An exposed beta sheet poses an awkward chemical problem when glutamates and arginine lie beside leucine and valine: a binder has to cover the greasy patches without stranding the charges. That was the surface offered by this YchJ-like middle NTF2-like domain-containing protein from an unclassified Synechococcus.

Target sequence: MHWATTRAETAEQLMRSRYTAFVLGDVDYLIATHLDPEAPLERRRRELRNSCRKTRWLGLEIEAVEAGGIQDVEGTVTFKASFSEGGHRHSLQEVSLFERRSRDLNGEWVYLRALALTQ

The starting minibinder, 65 residues long, laid two helices across the sheet.

Starting sequence: SAEIEELLRWAGKLIARYRKRFAKAIKNGDVKAYAKALKEFRVTMGLVVKTYKRLVKEALEEANN

This is the structural model for those sequences.
Amino acid sequence: MHWATTRAETAEQLMRSRYTAFVLGDVDYLIATHLDPEAPLERRRRELRNSCRKTRWLGLEIEAVEAGGIQDVEGTVTFKASFSEGGHRHSLQEVSLFERRSRDLNGEWVYLRALALTQ
Amino acid sequence: SAEIEELLRWAGKLIARYRKRFAKAIKNGDVKAYAKALKEFRVTMGLVVKTYKRLVKEALEEANN
């Protein structure tokens, strides 16, 4: 059940762990690591389950990391992810925002949202 | 819009951090660090600019309806 045994120390580690969760279809991990107070939980579960079922991830490339280190409370990760959906190959490029809970150095890293995104 | 304002705020933070990296690389004569920072800056800010253009287009379309 818990393939992740240690919490992420950096934003990049969290981002990579969330990619793995998408590959494994671990919806609970994706919900727990995403700070999204506006989305109803039942809708989030349904959409994530559906997305994980229909998407086959083919690879991840980290293109840039700004801040998000051990001594930071916020940071960004720029990445390109390749996937297959409906028999067609696609790619996603995103600048993802990350923050520690309560902006505290002891807080867990969480995903906030895509600052920039193309598909 | 609140989304555009947030995008521009983060863009400013990113630019400020890259400026510091460029300045440090120049001070140290570190050509590799400069090239790496420039490559990352171009990719990241390229995505930010594309997103900004899309959000502005959407805002203009809403204002015209």

Every structure and binding outcome here came from computation, with nothing measured. All replacements were in the binder, and each design was built from and compared with the best one so far, called the template.

## Design 1: W10D

W10, in the first helix, lay against target E74, T76, L97 and L115. Against the starting template, W10D was predicted to make a better binder, and it became the new template. Aspartate still touched target L97 and L115 and added a salt bridge to R113, which probably outweighed the lost aromatic surface. At target E74, binder R17 gained contact while K13 lost its salt bridge.

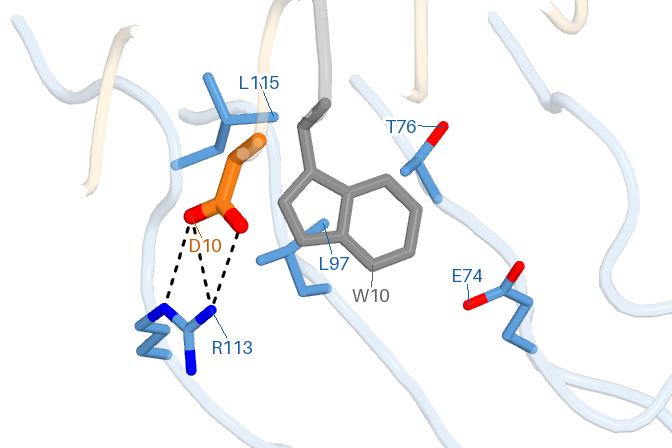
W10D among target E74, T76, L97, R113 and L115, with the old side chain gray, the new one orange and target residues blue. Each close-up shows one of several predicted models, with close polar atoms joined by dashes; only those that persist from model to model count as bonds in the text.

## Design 2: V48D

V48, in the second helix, only grazed target L115 and A116. Modelling V48D suggested far poorer binding, and no reliable complex emerged. A carboxylate there would probably shed water beside nonpolar groups without finding a partner.

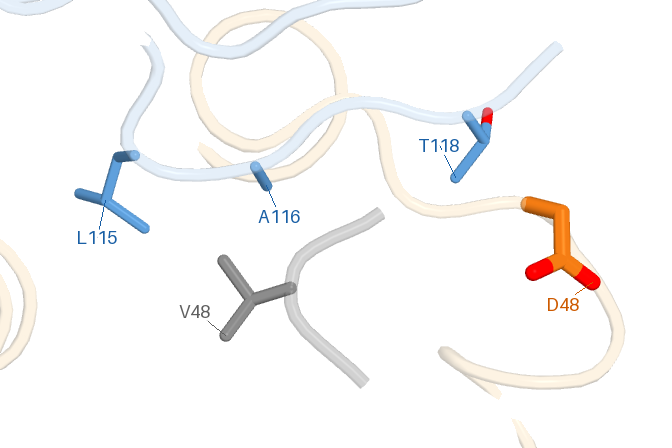
V48D overlaid on the template's pose near target L115, A116 and T118.

## Design 3: L7F+L14I+L47M

Binder L7, L14 and L47 rested on target L115, on E66, and on Q93 and V95, respectively. In the prediction, the trio appeared to impair binding severely. F7 kept target L115, I14 shifted to T76, and M47 added E94 and A116, but binder T51 lost its hydrogen bond to the target's L117 backbone. The altered shapes may have unseated the helices, though no single replacement could be blamed.

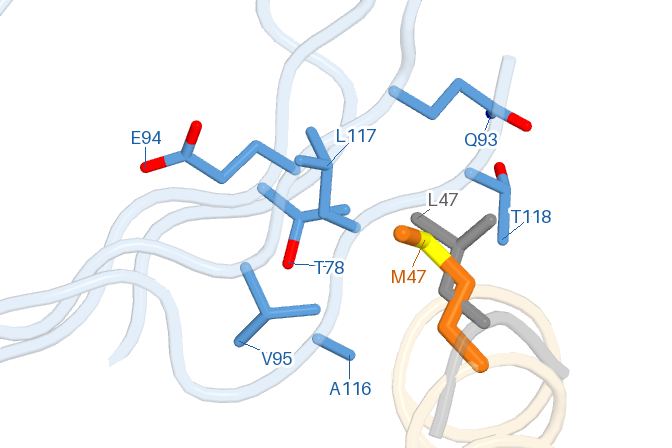
L47M near target Q93, E94, V95 and A116.

## Design 4: L14T+L47H+T51K

L14 touched target E66, L47 touched Q93 and V95, and T51 sat on A116 while hydrogen-bonding to the L117 backbone. This variant was expected to lose much of its affinity. Its placement was uncertain, plausibly because three packing residues became more polar at once.

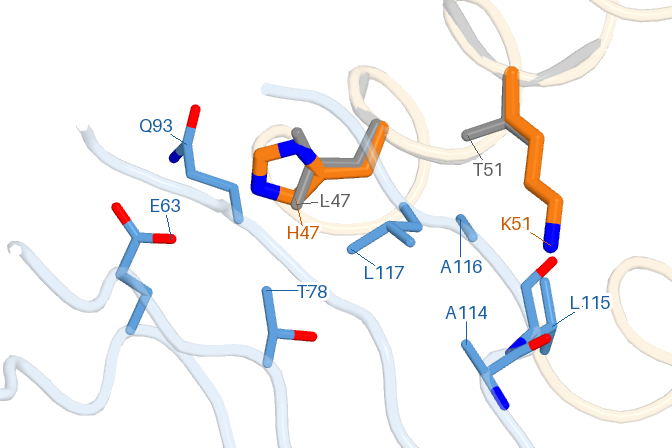
L47H and T51K superimposed on the template's pose near target Q93, A116 and L117.

## Design 5: E40Q

E40, in the second helix, leaned on target A64. Following E40Q, the target was predicted to be bound worse than by the template. Glutamine kept the same contact, so the interface offered no clear explanation.

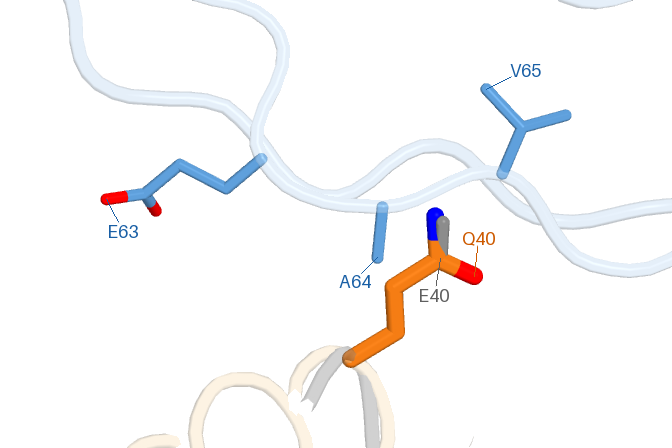
E40Q beside target E63, A64 and V65.

## Design 6: D10Q

D10 paired with target R113 and touched L97 and L115. Against the template, D10Q was predicted to leave a much poorer binder, with no dependable docking. Glutamine is polar but neutral, so the aspartate's advantage probably lay in its charge, perhaps helped by its short reach.

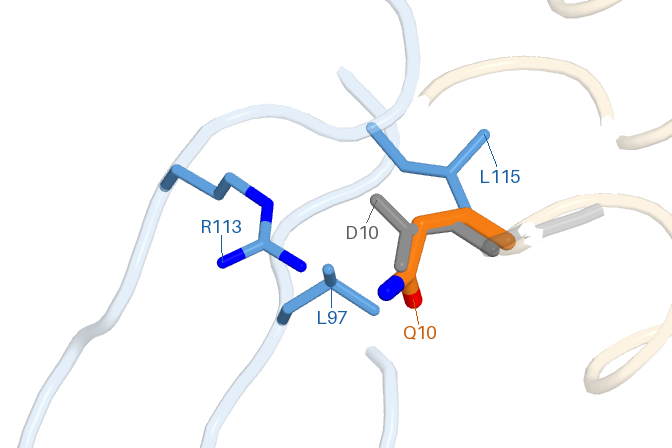
D10Q placed on the template's pose near target L97, R113 and L115.

## Design 7: L14T

L14, in the first helix, nestled against target E66. The calculation for L14T alone suggested far poorer binding. Threonine merely brushed target T76 and L115, and binder R17 lost contact with target A67. Leucine probably filled space that a short, beta-branched residue could not, and this replacement could have accounted for the loss in design 4.

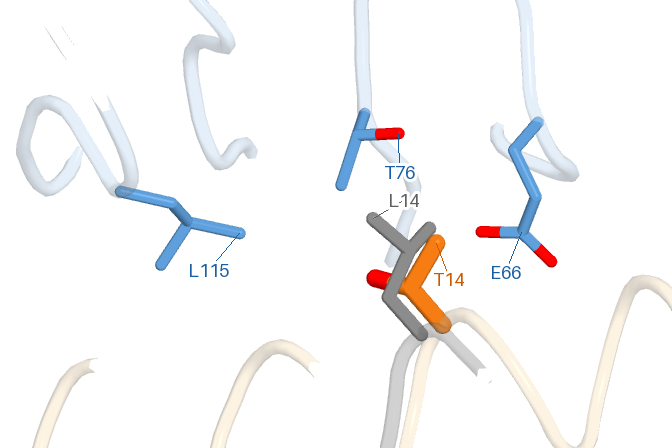
L14T near target E66, T76 and L115.

## Design 8: Y18L

Y18 also lay against target E66. Y18L appeared to impair predicted binding. Leucine kept that contact and binder L47 reached target T118, but binder E40 now sat close to target E66. Repulsion between those acids may have contributed, as may the loss of the broad tyrosine ring.

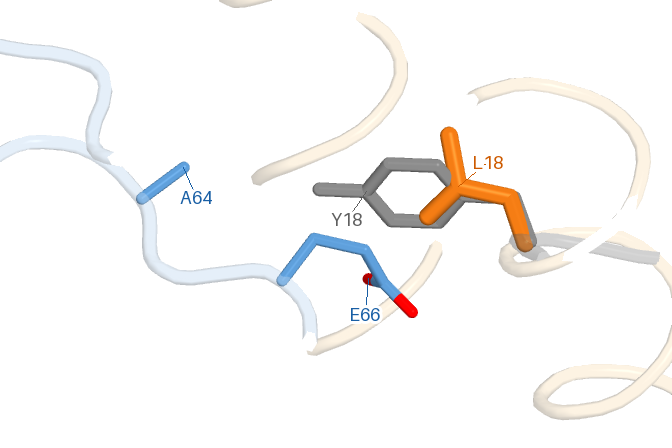
Y18L beside target A64 and E66.

## Design 9: D10P+R21E+E40M

D10 and R21 formed salt bridges with target R113 and E66, respectively, and E40 touched A64. The variant was expected to lose affinity heavily, and its binding mode was unresolved. Likely liabilities included a proline within a helix, an acid facing target E66 and the removal of both bridges.

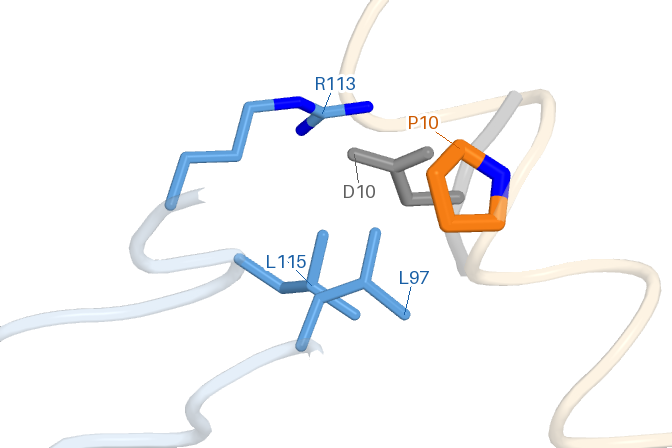
D10P with target L97, R113 and L115.

## Design 10: T44K

T44, in the second helix, hydrogen-bonded to target T78 and touched V95. Following T44K, the target was predicted to be bound far worse, with no trustworthy arrangement of the chains. A long, charged lysine probably could not fit where a small hydroxyl-bearing residue had met the sheet.

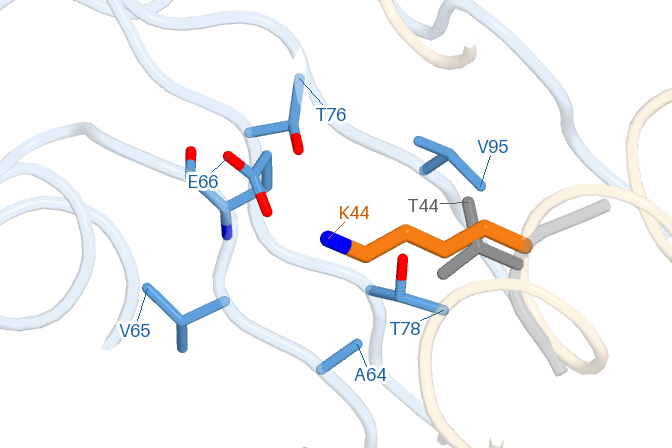
T44K overlaid on the template's pose near target T76, T78 and V95.

## Design 11: L14R+Y18K+V43H

L14 and Y18 both contacted target E66, and V43 contacted E63. Against the template, the combination was predicted to give a much poorer binder that lacked a settled position. Basic residues near glutamates look attractive, but the uncharged packing they displaced may have mattered more.

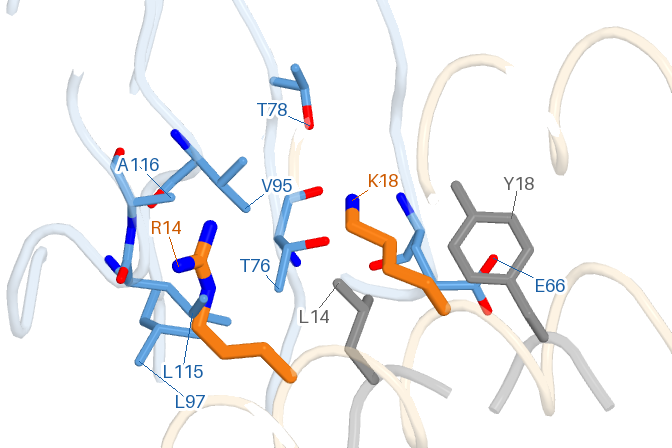
L14R and Y18K set on the template's pose near target E66, T76 and L115.

## Design 12: D10I+E40F+T44I

D10 bridged to target R113, E40 touched A64, and T44 hydrogen-bonded to T78. Modelling suggested far poorer binding and yielded no convincing complex. These hydrophobic side chains could supply neither the salt bridge nor the hydrogen bond, a likely cost that could not be divided among them.

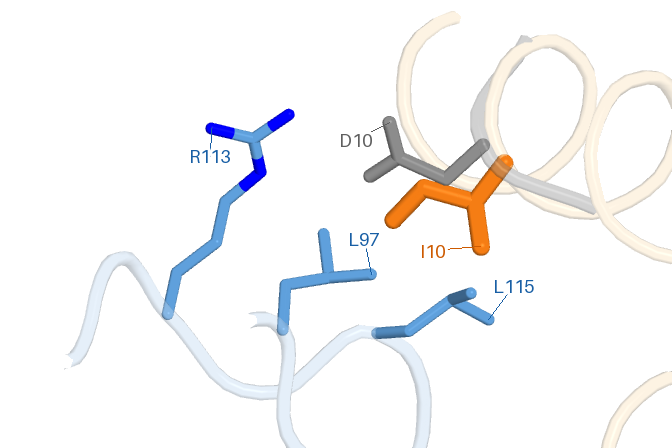
D10I superimposed on the template's pose near target L97, R113 and L115.

## Design 13: E6K+V48T+R54K

E6 lay along target R113 and formed a salt bridge with it, V48 skimmed L115 and A116, and R54 hydrogen-bonded to the L117 backbone. The set appeared to impair predicted binding severely, leaving the docking in doubt. K6 may have repelled target R113, though a more polar residue 48 or the loss of binder R54 could also have hurt.

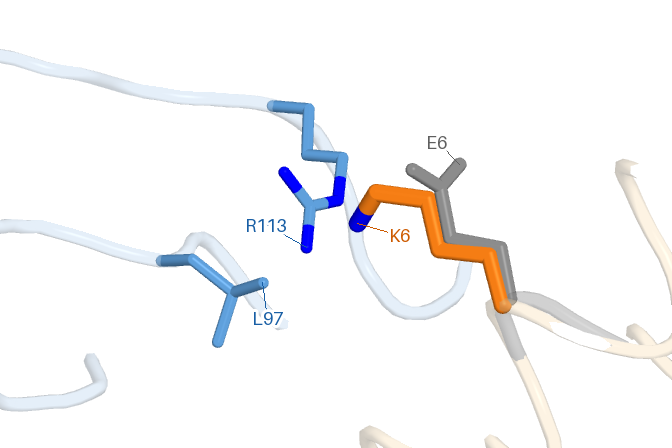
E6K placed on the template's pose near target L97 and R113.

## Design 14: E6L

E6, early in the first helix, had both packing and a salt bridge with target R113. The E6L variant was expected to gain affinity, and it became the template. Leucine kept the packing, while binder D10 retained its own bridge but lost contact with target L97. With D10 already meeting the arginine's charge, a second acid was perhaps less useful than a nonpolar, helix-friendly neighbor.

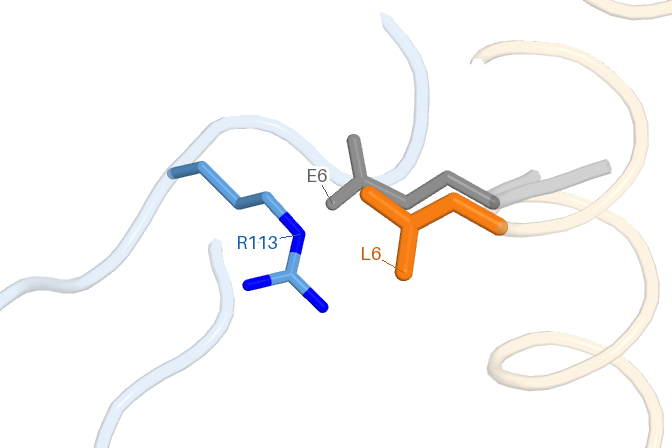
E6L against target R113.

## Design 15: K13R+R21Y+N28K

K13 and N28 had no lasting target contacts, while R21 formed a salt bridge with target E66. Following these replacements, the target was predicted to be bound about as well as by the template, which stayed in place. R13 bridged to target E74, although near the positive R103. Y21 touched and hydrogen-bonded to target E66, and K28 remained uninvolved. Gains and losses may have cancelled.

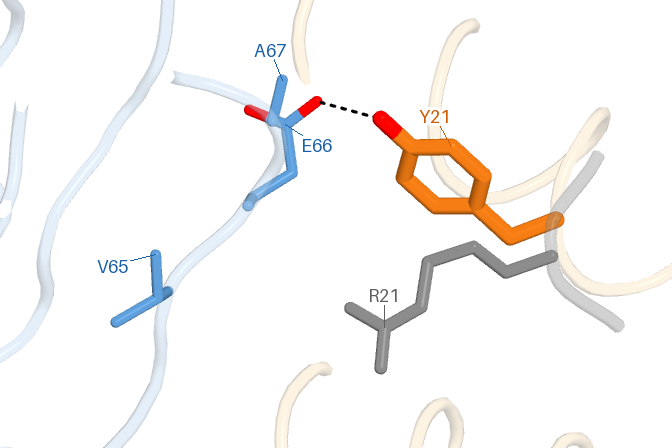
R21Y near target V65, E66 and A67.

## Design 16: R21Y

Here only R21, the salt-bridge partner of target E66, was replaced. Against the template, R21Y was predicted to leave a poorer binder. Tyrosine again offered packing and a hydrogen bond, apparently an inadequate substitute for the charge pair. This implied that K13R, N28K or both had compensated in design 15.

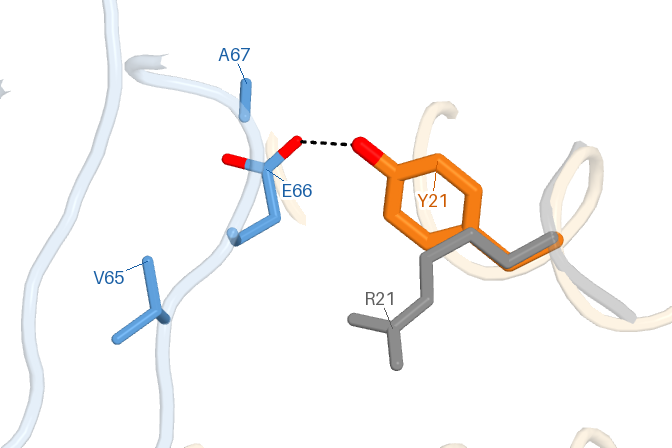
R21Y as a single replacement beside target V65, E66 and A67.

## Design 17: E40D

The template's E40 still rested on target A64. The calculation for E40D suggested poorer binding. Aspartate kept that contact, while binder L7 lost target L115, binder V48 gained it, and binder D10 regained target L97. Since glutamine had also fared worse, both length and charge may have mattered, though the contacts did not show why.

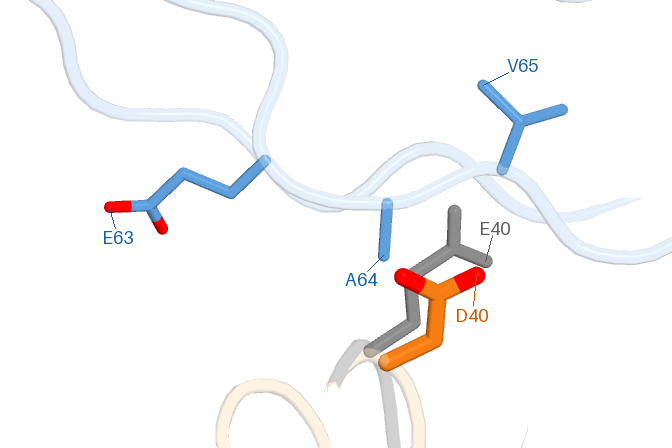
E40D next to target E63, A64 and V65.

## Design 18: L7Y

L7, in the first helix, sat against target L115. L7Y appeared to impair predicted binding drastically, and the binder could not be placed reliably. An aromatic ring may have been too bulky there, consistent with the phenylalanine in design 3, although that had come with other replacements.

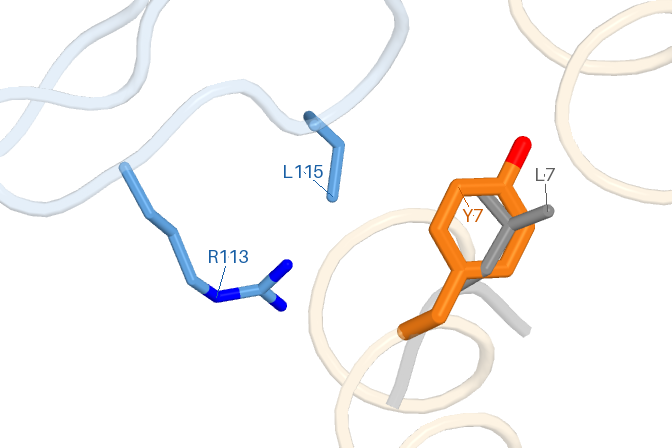
L7Y overlaid on the template's pose near target R113 and L115.

## Design 19: K13R+K32A+K50Q

Neither K13 nor K32 touched the target consistently, and K50 lay on target T118. This variant was expected to gain affinity and was carried forward. R13 bridged to target E74 despite the nearby R103, Q50 kept T118, and A32 stayed clear. Binder D10, L14 and V48 picked up target L97, T76 and L115, respectively, while binder L7 lost L115. The new bridge was a plausible contributor, echoing design 15, but K13R was never tried alone.

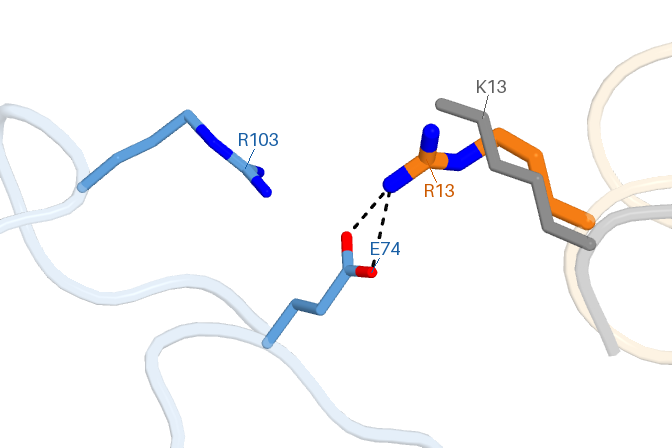
K13R with target E74 and R103.

## What this target wants

Design 19 was the best overall, carrying E6L+W10D+K13R+K32A+K50Q. It was predicted to bind far better than the starting design, with a confidently modelled interface.

Final sequence: SAEIELLLRDAGRLIARYRKRFAKAIKNGDVAAYAKALKEFRVTMGLVVQTYKRLVKEALEEANN

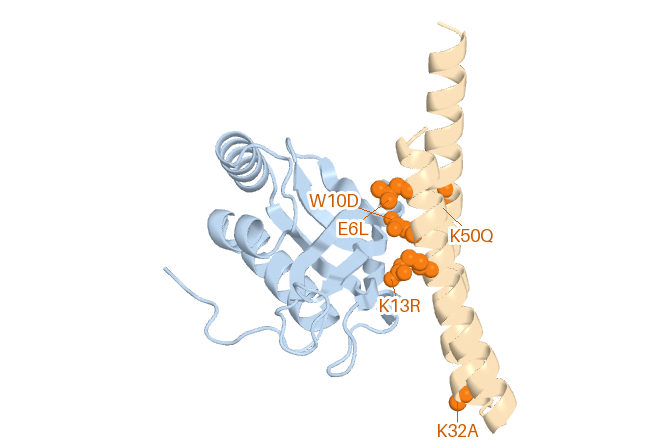
The final complex, with the target pale blue, the binder pale orange and side chains that differ from the start as orange spheres.

Along the binder's first helix, the predictions favored well-placed charges with packing between them. Aspartate at 10 and leucine at 6 suited target R113. Target E66 was best met by arginine at 21, supported by leucine at 14 and tyrosine at 18. Binder R13 and R17 paired with target E74, though their individual worth was untested.

On the second helix, the predictions favored glutamate at 40, a small hydrogen-bonding threonine at 44 opposite target T78, and nonpolar valine at 48 by target L115. Binder L47 covered target V95, and binder T51 and R54 held the target's L117 backbone, but these three were only changed in combinations.

The modelled outcomes argued against removing the charge at binder positions 10 or 21, putting an aromatic at 7, shortening 14 to threonine, or introducing lysine at 44 or aspartate at 48.